Q: What is the target?

A: It is a bacterial protein annotated as egg lysin (sperm-lysin), possibly just one domain of it. The structures and binding effects discussed here are computed, and only experiments could confirm them.

Q: Here is the target: MKITWAITSTLSLLLLTGCSIKQEIKPVGMLESKEVCIIQNPAVLNNFLPVYQQALIEKGYKPILKQSPDNVNVCPITSTYTANWRWDMALYMAYANIKVYKNGVLSGEATYDSLSGSANMGKFINGEVKIKELVGQLYP

And here is the starting nanobody: EVQLVESGGGLVQAGGSLRLSCVASGITDDYRNMAWYRQPPGNERDWVATIQVGMTEYADSVKGRFTVSRDNAKNTLYLQMNSLEPEDTATYYCWDNFHQIWGQGTLVTVSS

Folding the sequences together gives this model.
Amino acid sequence: MKITWAITSTLSLLLLTGCSIKQEIKPVGMLESKEVCIIQNPAVLNNFLPVYQQALIEKGYKPILKQSPDNVNVCPITSTYTANWRWDMALYMAYANIKVYKNGVLSGEATYDSLSGSANMGKFINGEVKIKELVGQLYP
Amino acid sequence: EVQLVESGGGLVQAGGSLRLSCVASGITDDYRNMAWYRQPPGNERDWVATIQVGMTEYADSVKGRFTVSRDNAKNTLYLQMNSLEPEDTATYYCWDNFHQIWGQGTLVTVSS
């Protein structure tokens, strides 16, 4: 009469499936220049862009802002970003993506995704801290 | 499987008003970063307005004339366009920034 052990193990595994926050970093390789052209995304209203610029400056890069509709070939090193904030008792950055292109070829990407882990209280991490962490891991 | 369908475009005389709608289907119960873009004939797509929780922003060319709003219960984004000018003639697109999808567009023609 020990069926309870197998059921408990199976149930515990199922209960954990909805609690993941995902972060994936594909670091950009060696960069030949410190100039990084950032294509502005006006659909992102929170302080993403100023924080991204500052994080680059702190790593010794020179961010250069480009207006839409520039393409990823506008500069030798070009970056795009997007991010989304949500409300659940507090405003938090639920998603962020930063892409880096070398001569128009995707060469690095950072993604933060807390949407599939909506019950995870870790989703309330300070968005500015997270942006700096992503930039720190993405850029050499 | 998120889809956006714009409506409300048409022909209007300069100085007139239109209200555009963007109905979203397949979206979860919470979408926050939505935007309107427009593509004038023969030109690239330009940003018009963005709405997020408690925040809106507008391109300088439409400030004071256009208002973006939404009804979350209906999953509908609106663009109220007042004091329309011939330069506002464009195909207007709804943009879901999270899912990275466009609607099919609705044409607005402002005659002088």

Numbering each chain sequentially, where do they meet?

A: The site spans the target's Asn41–Asn46 loop and Thr82–Trp87 strand, with its Leu91 and Leu115 nearby. The nanobody uses all three CDR loops and its framework Trp47. Each step alters the parent, meaning the best nanobody so far.

Q: Is arginine in place of Asn97 expected to enhance or reduce affinity?

A: To reduce it greatly. In CDR3, Asn97 rests against target Ala43 and hydrogen-bonds to target Thr82 and the Ala83 backbone. The variant has no reliable pose, perhaps because arginine is too long for those bonds.

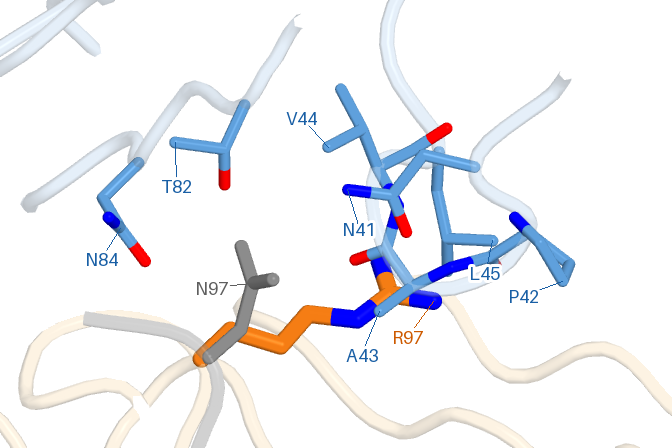
Arginine (orange) in place of Asn97 (gray), overlaid on the parent's pose near target Ala43 and Thr82 (blue). The close-ups each come from a single predicted structure, whose polar contacts are dashed; only those that persist from model to model count as bonds in the text.

Q: With methionine in place of Ala35 and leucine in place of Phe98, is binding less or more avid?

A: Far less, by prediction. CDR1's Ala35 grazes target Ala43, while CDR3's Phe98 lies against target Asn84, Tyr95 and Leu115. No convincing complex emerges, and either substitution could be responsible.

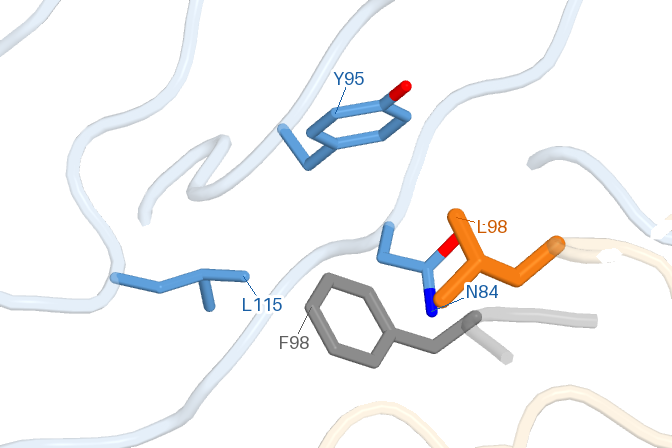
Leucine in place of Phe98, near target Asn84, Tyr95 and Leu115.

Q: What affinity change is expected from aspartate in place of Gln52?

A: An increase, making this the parent. This CDR2 position trades a hydrogen bond to target Asn46 for packing against target Leu45, and binder Asn97 loses its backbone bond. These contacts do not readily explain the gain.

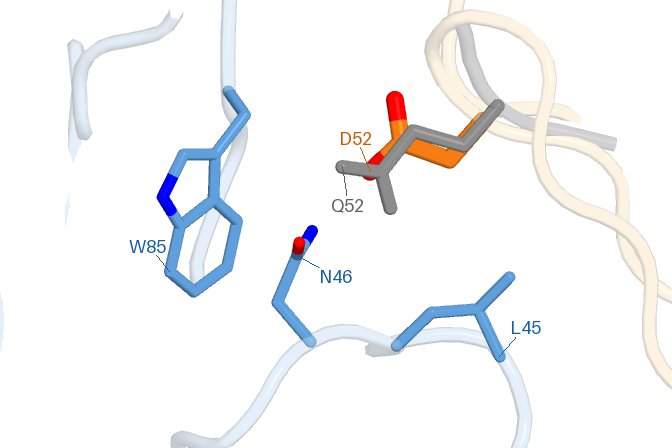
Aspartate in place of Gln52, near target Leu45, Asn46 and Trp85.

Q: True or false: lysine in place of Asn33 would boost affinity.

A: False; predicted affinity plunges. CDR1's Asn33 hydrogen-bonds to the target's Ala43 backbone and Asn84, linking loop and strand. Long, charged lysine probably cannot copy that, and the pose becomes uncertain.

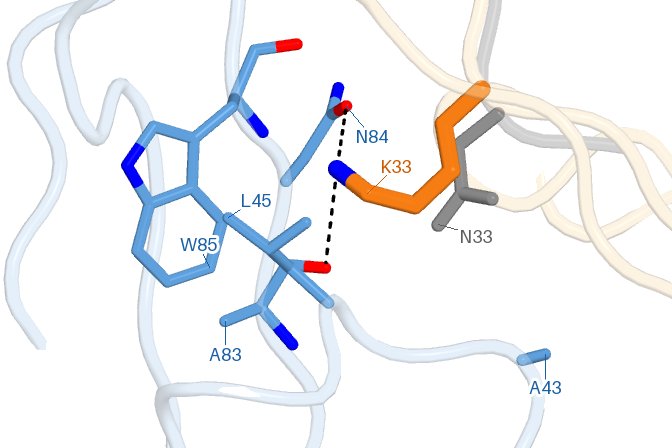
Lysine in place of Asn33, near target Ala43 and Asn84.

Q: Does tryptophan in place of Asp52 make a stronger or weaker binder?

A: A much weaker one, as modelled. Aspartate fits against target Leu45, whereas tryptophan yields no dependable pose, suggesting too little room for its rings.

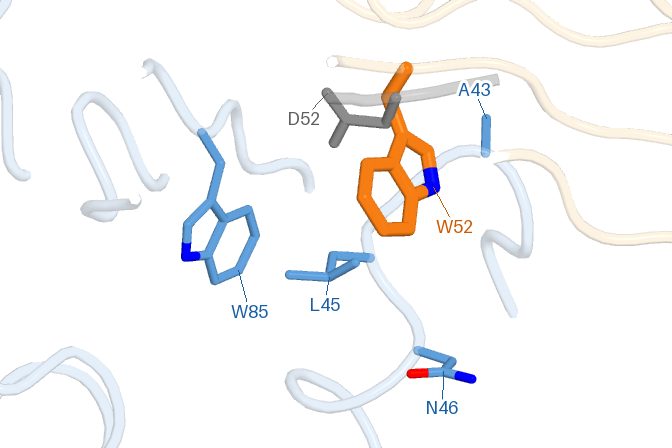
Tryptophan in place of Asp52, near target Leu45 and Trp85.

Q: Take glutamate in place of Ala35, histidine in place of Thr50, and methionine in place of both Val53 and Glu57. Enhancing or reducing?

A: Expected to be strongly reducing. In CDR2, Thr50 hydrogen-bonds to the target's Pro42 backbone, while Val53 meets target Leu91 and Glu57 meets target Leu45. The variant cannot be placed reliably, and no single cause stands out.

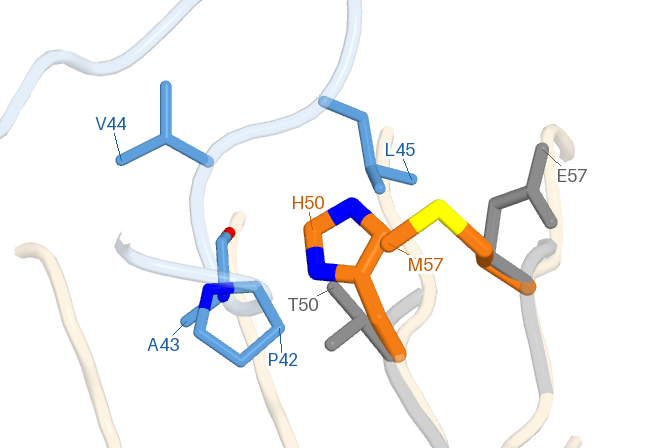
Histidine in place of Thr50 and methionine in place of Glu57, overlaid on the parent's pose near target Pro42 and Leu45.

Q: Is binding less or more avid with leucine in place of Asn33, tyrosine in place of both Thr50 and Asn97, and threonine in place of Phe98?

A: Far less, the prediction says. Three hydrogen-bonding side chains and an aromatic contact are replaced together, which plausibly explains why no clear pose remains.

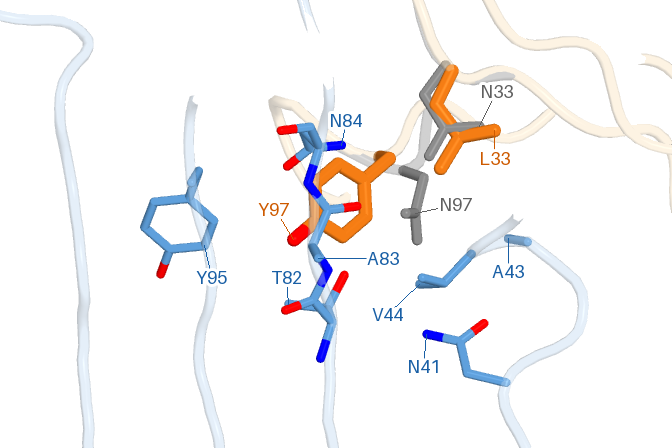
Tyrosine in place of Asn97 and leucine in place of Asn33, overlaid on the parent's pose near target Ala43, Thr82 and Asn84.

Q: What change is expected from tyrosine in place of Ala35?

A: A large decrease in affinity. Alanine only brushes target Ala43, yet tyrosine leaves the complex unresolved. A light contact need not mean spare room.

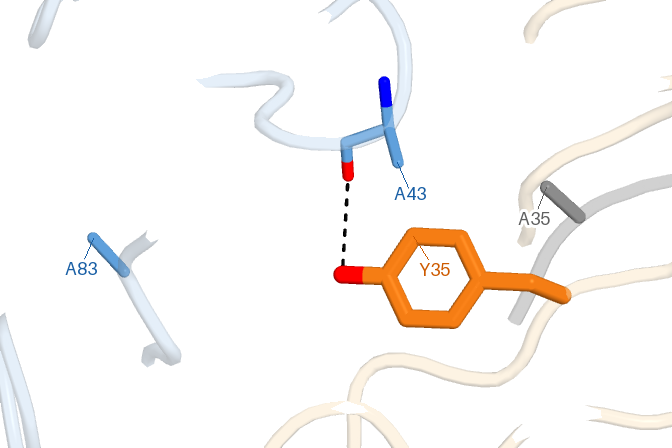
Tyrosine in place of Ala35, near target Ala43 and Ala83.

Q: True or false: tyrosine in place of Asn33 with valine in place of Asp52 would raise affinity.

A: False; computed affinity falls steeply. Asn33's two hydrogen bonds and Asp52's contact with target Leu45 give way to an uncertain pose. Crowding by tyrosine is possible, but this step does not isolate it.

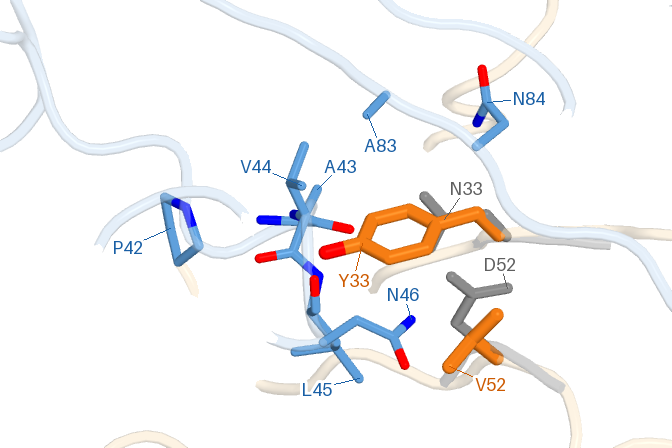
Tyrosine in place of Asn33 and valine in place of Asp52, overlaid on the parent's pose near target Ala43, Leu45 and Asn84.

Q: Stronger or weaker with leucine in place of Thr50, glutamine in place of Asp52, glutamate in place of Val53 and serine in place of Asn97?

A: Predicted to be much weaker, without a trustworthy pose. This undoes the earlier gain, replaces the hydrogen-bond partners of target Pro42 and Thr82, and puts charge where valine met hydrophobic target Leu91. Any could contribute.

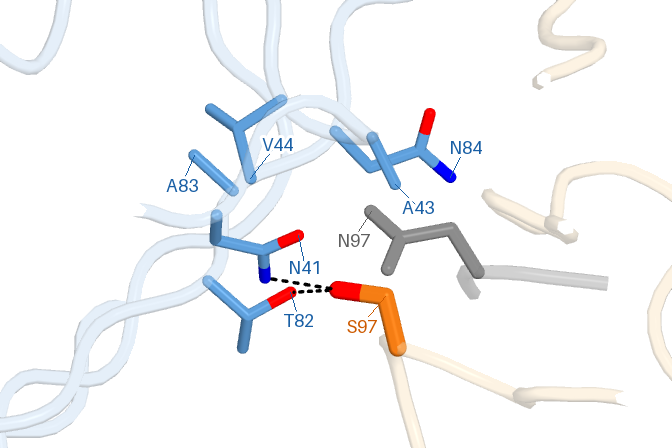
Serine in place of Asn97, near target Ala43 and Thr82.

Q: Should tyrosine in place of Thr50, alone, enhance or reduce affinity?

A: A sharp reduction is expected. Threonine nestles against the target's Ala43 and Leu45 while bonding to its Pro42 backbone. Tyrosine finds no settled pose, probably being too bulky.

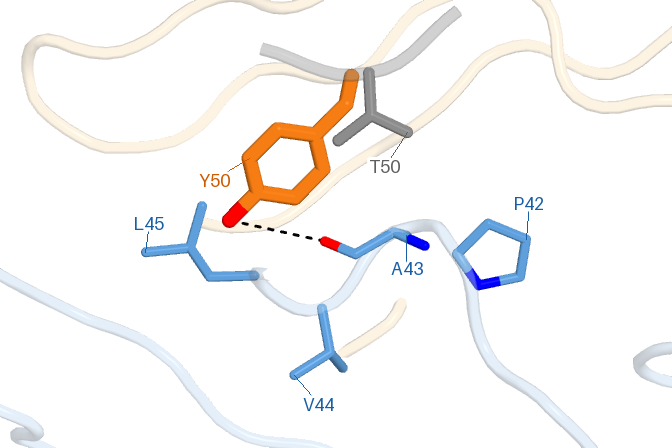
Tyrosine in place of Thr50, near target Pro42, Ala43 and Leu45.

Q: With aspartate in place of Tyr31 and glutamate in place of Met55, is binding less or more avid?

A: More avid, as modelled, so both carry forward. CDR1's position 31, previously without a steady contact, hydrogen-bonds to target Asn84. CDR2's position 55 keeps target Leu45 but leaves target Asn46, which now bonds to binder Asp52. Binder Asp29 gains a salt bridge to target Arg86. The added polar contacts may explain the improvement.

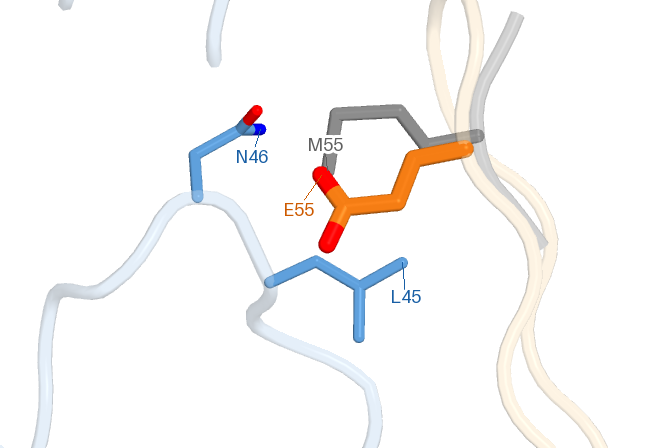
Glutamate in place of Met55, near target Leu45 and Asn46.

Q: What affinity change is expected from asparagine in place of Asp52?

A: A large decrease. The hydrogen bond to target Asn46 survives, and binder Asn33 even gains contacts with target Ala83 and Asn84. The contacts leave this unexplained, though the negative charge may matter.

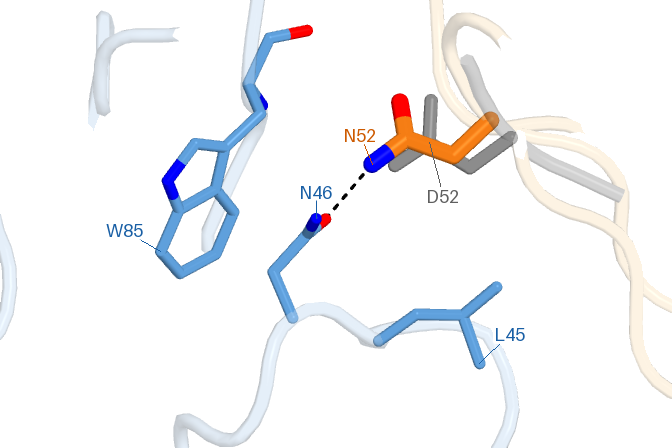
Asparagine in place of Asp52, near target Leu45 and Asn46.

Q: True or false: glutamine in place of Asn33 with isoleucine in place of Glu55 would boost affinity.

A: False; predicted affinity drops heavily. Gln33 keeps the target Ala43 backbone bond and adds one to target Ala83, and Ile55 still meets target Leu45. Binder Val53 reaches target Arg86, while binder Asp52 loses its bond to target Asn46. Nothing here clearly accounts for the drop.

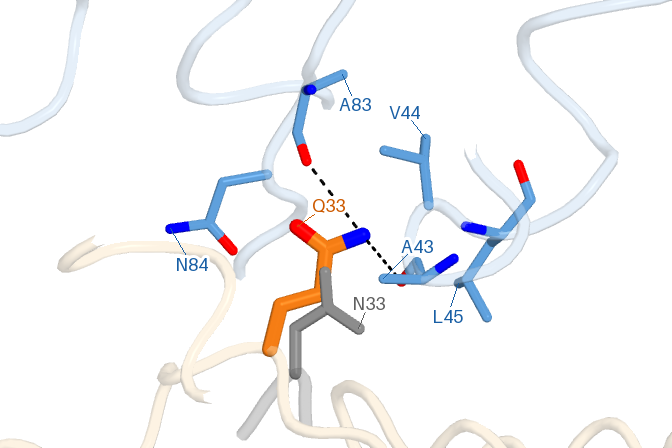
Glutamine in place of Asn33, near target Ala43 and Ala83.

Q: Stronger or weaker with methionine in place of both Glu55 and Asn97, isoleucine in place of Phe98 and tyrosine in place of Gln100?

A: Much weaker, by prediction, with no credible pose. Glu55 touches target Leu45, and CDR3's Gln100 merely skims target Thr82. Losing Asn97's hydrogen bonds and Phe98's ring may matter, but the effects are inseparable.

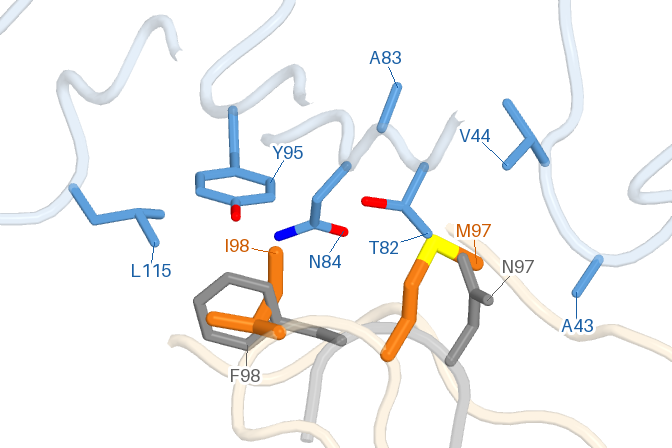
Methionine in place of Asn97 and isoleucine in place of Phe98, near target Thr82, Asn84 and Leu115.

Q: Is valine in place of Thr50 enhancing or reducing?

A: Expected to be strongly reducing. Similarly sized valine still lies against target Ala43 and Leu45 but cannot bond to the target's Pro42 backbone, suggesting that the hydroxyl matters. Binder Asp52 also loses its bond to target Asn46.

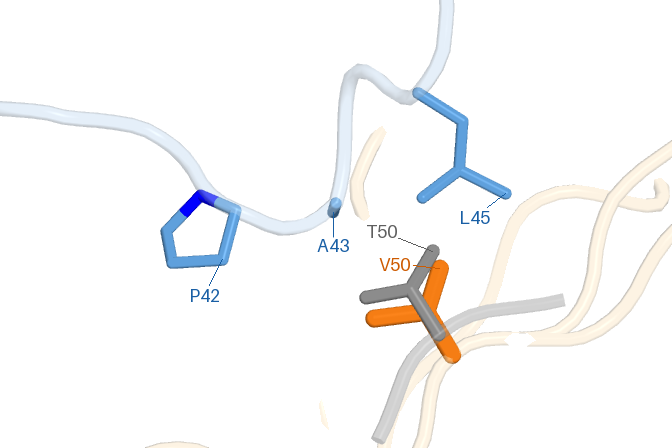
Valine in place of Thr50, near target Pro42, Ala43 and Leu45.

Q: Is binding less or more avid with serine in place of Asp30, alanine in place of Val53, and isoleucine in place of both Arg32 and Glu55?

A: More avid, as computed, giving a new parent. In CDR1, position 30 loses a faint contact with target Arg86, and position 32 still has no steady partner. Position 53 moves from target Trp87 and Leu91 to target Trp85 and Arg86, while Ile55 keeps target Leu45 and adds target Leu91. Binder Asn33 and Ala35 gain packing, and binder Trp47 bonds to the target's Pro42 backbone. Together these may outweigh losing binder Thr50's contact with target Leu45 and binder Asp52's bond to target Asn46.

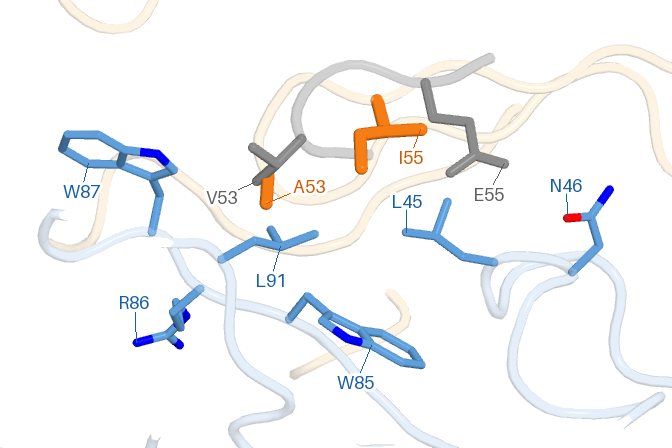
Alanine in place of Val53 and isoleucine in place of Glu55, near target Leu45, Trp85, Arg86 and Leu91.

Q: What change is expected with threonine in place of Asn97 and tyrosine in place of each of Asn33, Asp52 and Phe98?

A: A large decrease in affinity. The parent's Asn33, Asp52 and Asn97 hydrogen-bond to target Ala43, Trp85 and Thr82 respectively, and its Phe98 meets target Asn84 and Leu115. Lost bonds and added bulk probably explain the variant's ill-defined pose.

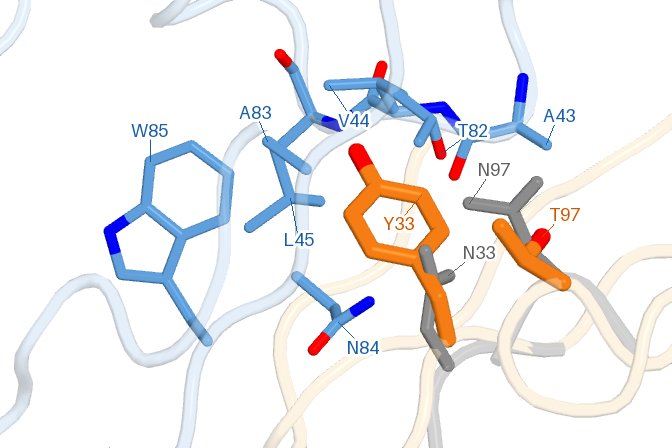
Threonine in place of Asn97 and tyrosine in place of Asn33, overlaid on the parent's pose near target Ala43, Thr82 and Asn84.

Q: Which design is best overall?

A: The one carrying Ser30, Asp31, Ile32, Asp52, Ala53 and Ile55. It has a confidently modelled interface and is predicted to bind far better than the start.

Its sequence is: EVQLVESGGGLVQAGGSLRLSCVASGITDSDINMAWYRQPPGNERDWVATIDAGITEYADSVKGRFTVSRDNAKNTLYLQMNSLEPEDTATYYCWDNFHQIWGQGTLVTVSS

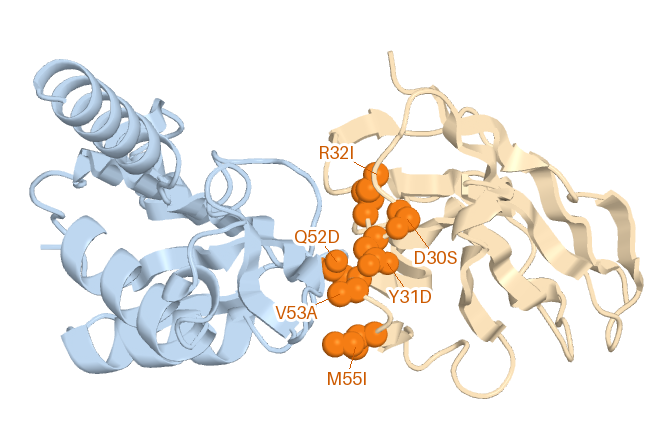
The final complex, with the target pale blue, the binder pale orange and the side chains that differ from the start as orange spheres.

Q: What does this target want from a binder?

A: The predictions favor compact hydrogen-bonding side chains at the center: Asn33 and Thr50 for the target's loop backbone, Asn97 for target Thr82, and Asp52, rather than an amide, beside target Leu45 and Trp85. Around them, the favored binder has Trp47 on target Pro42, Phe98 on target Leu115, Glu57 at target Asn46 and Asp29 paired with target Arg86. Small Ala53 and hydrophobic Ile55 also suit the binder, though their support comes only from combined substitutions.

The predictions argue against bulk at binder positions 35, 50 and 52, long positive side chains at 33 and 97, and even look-alike replacements that remove Thr50's hydroxyl or Asp52's charge.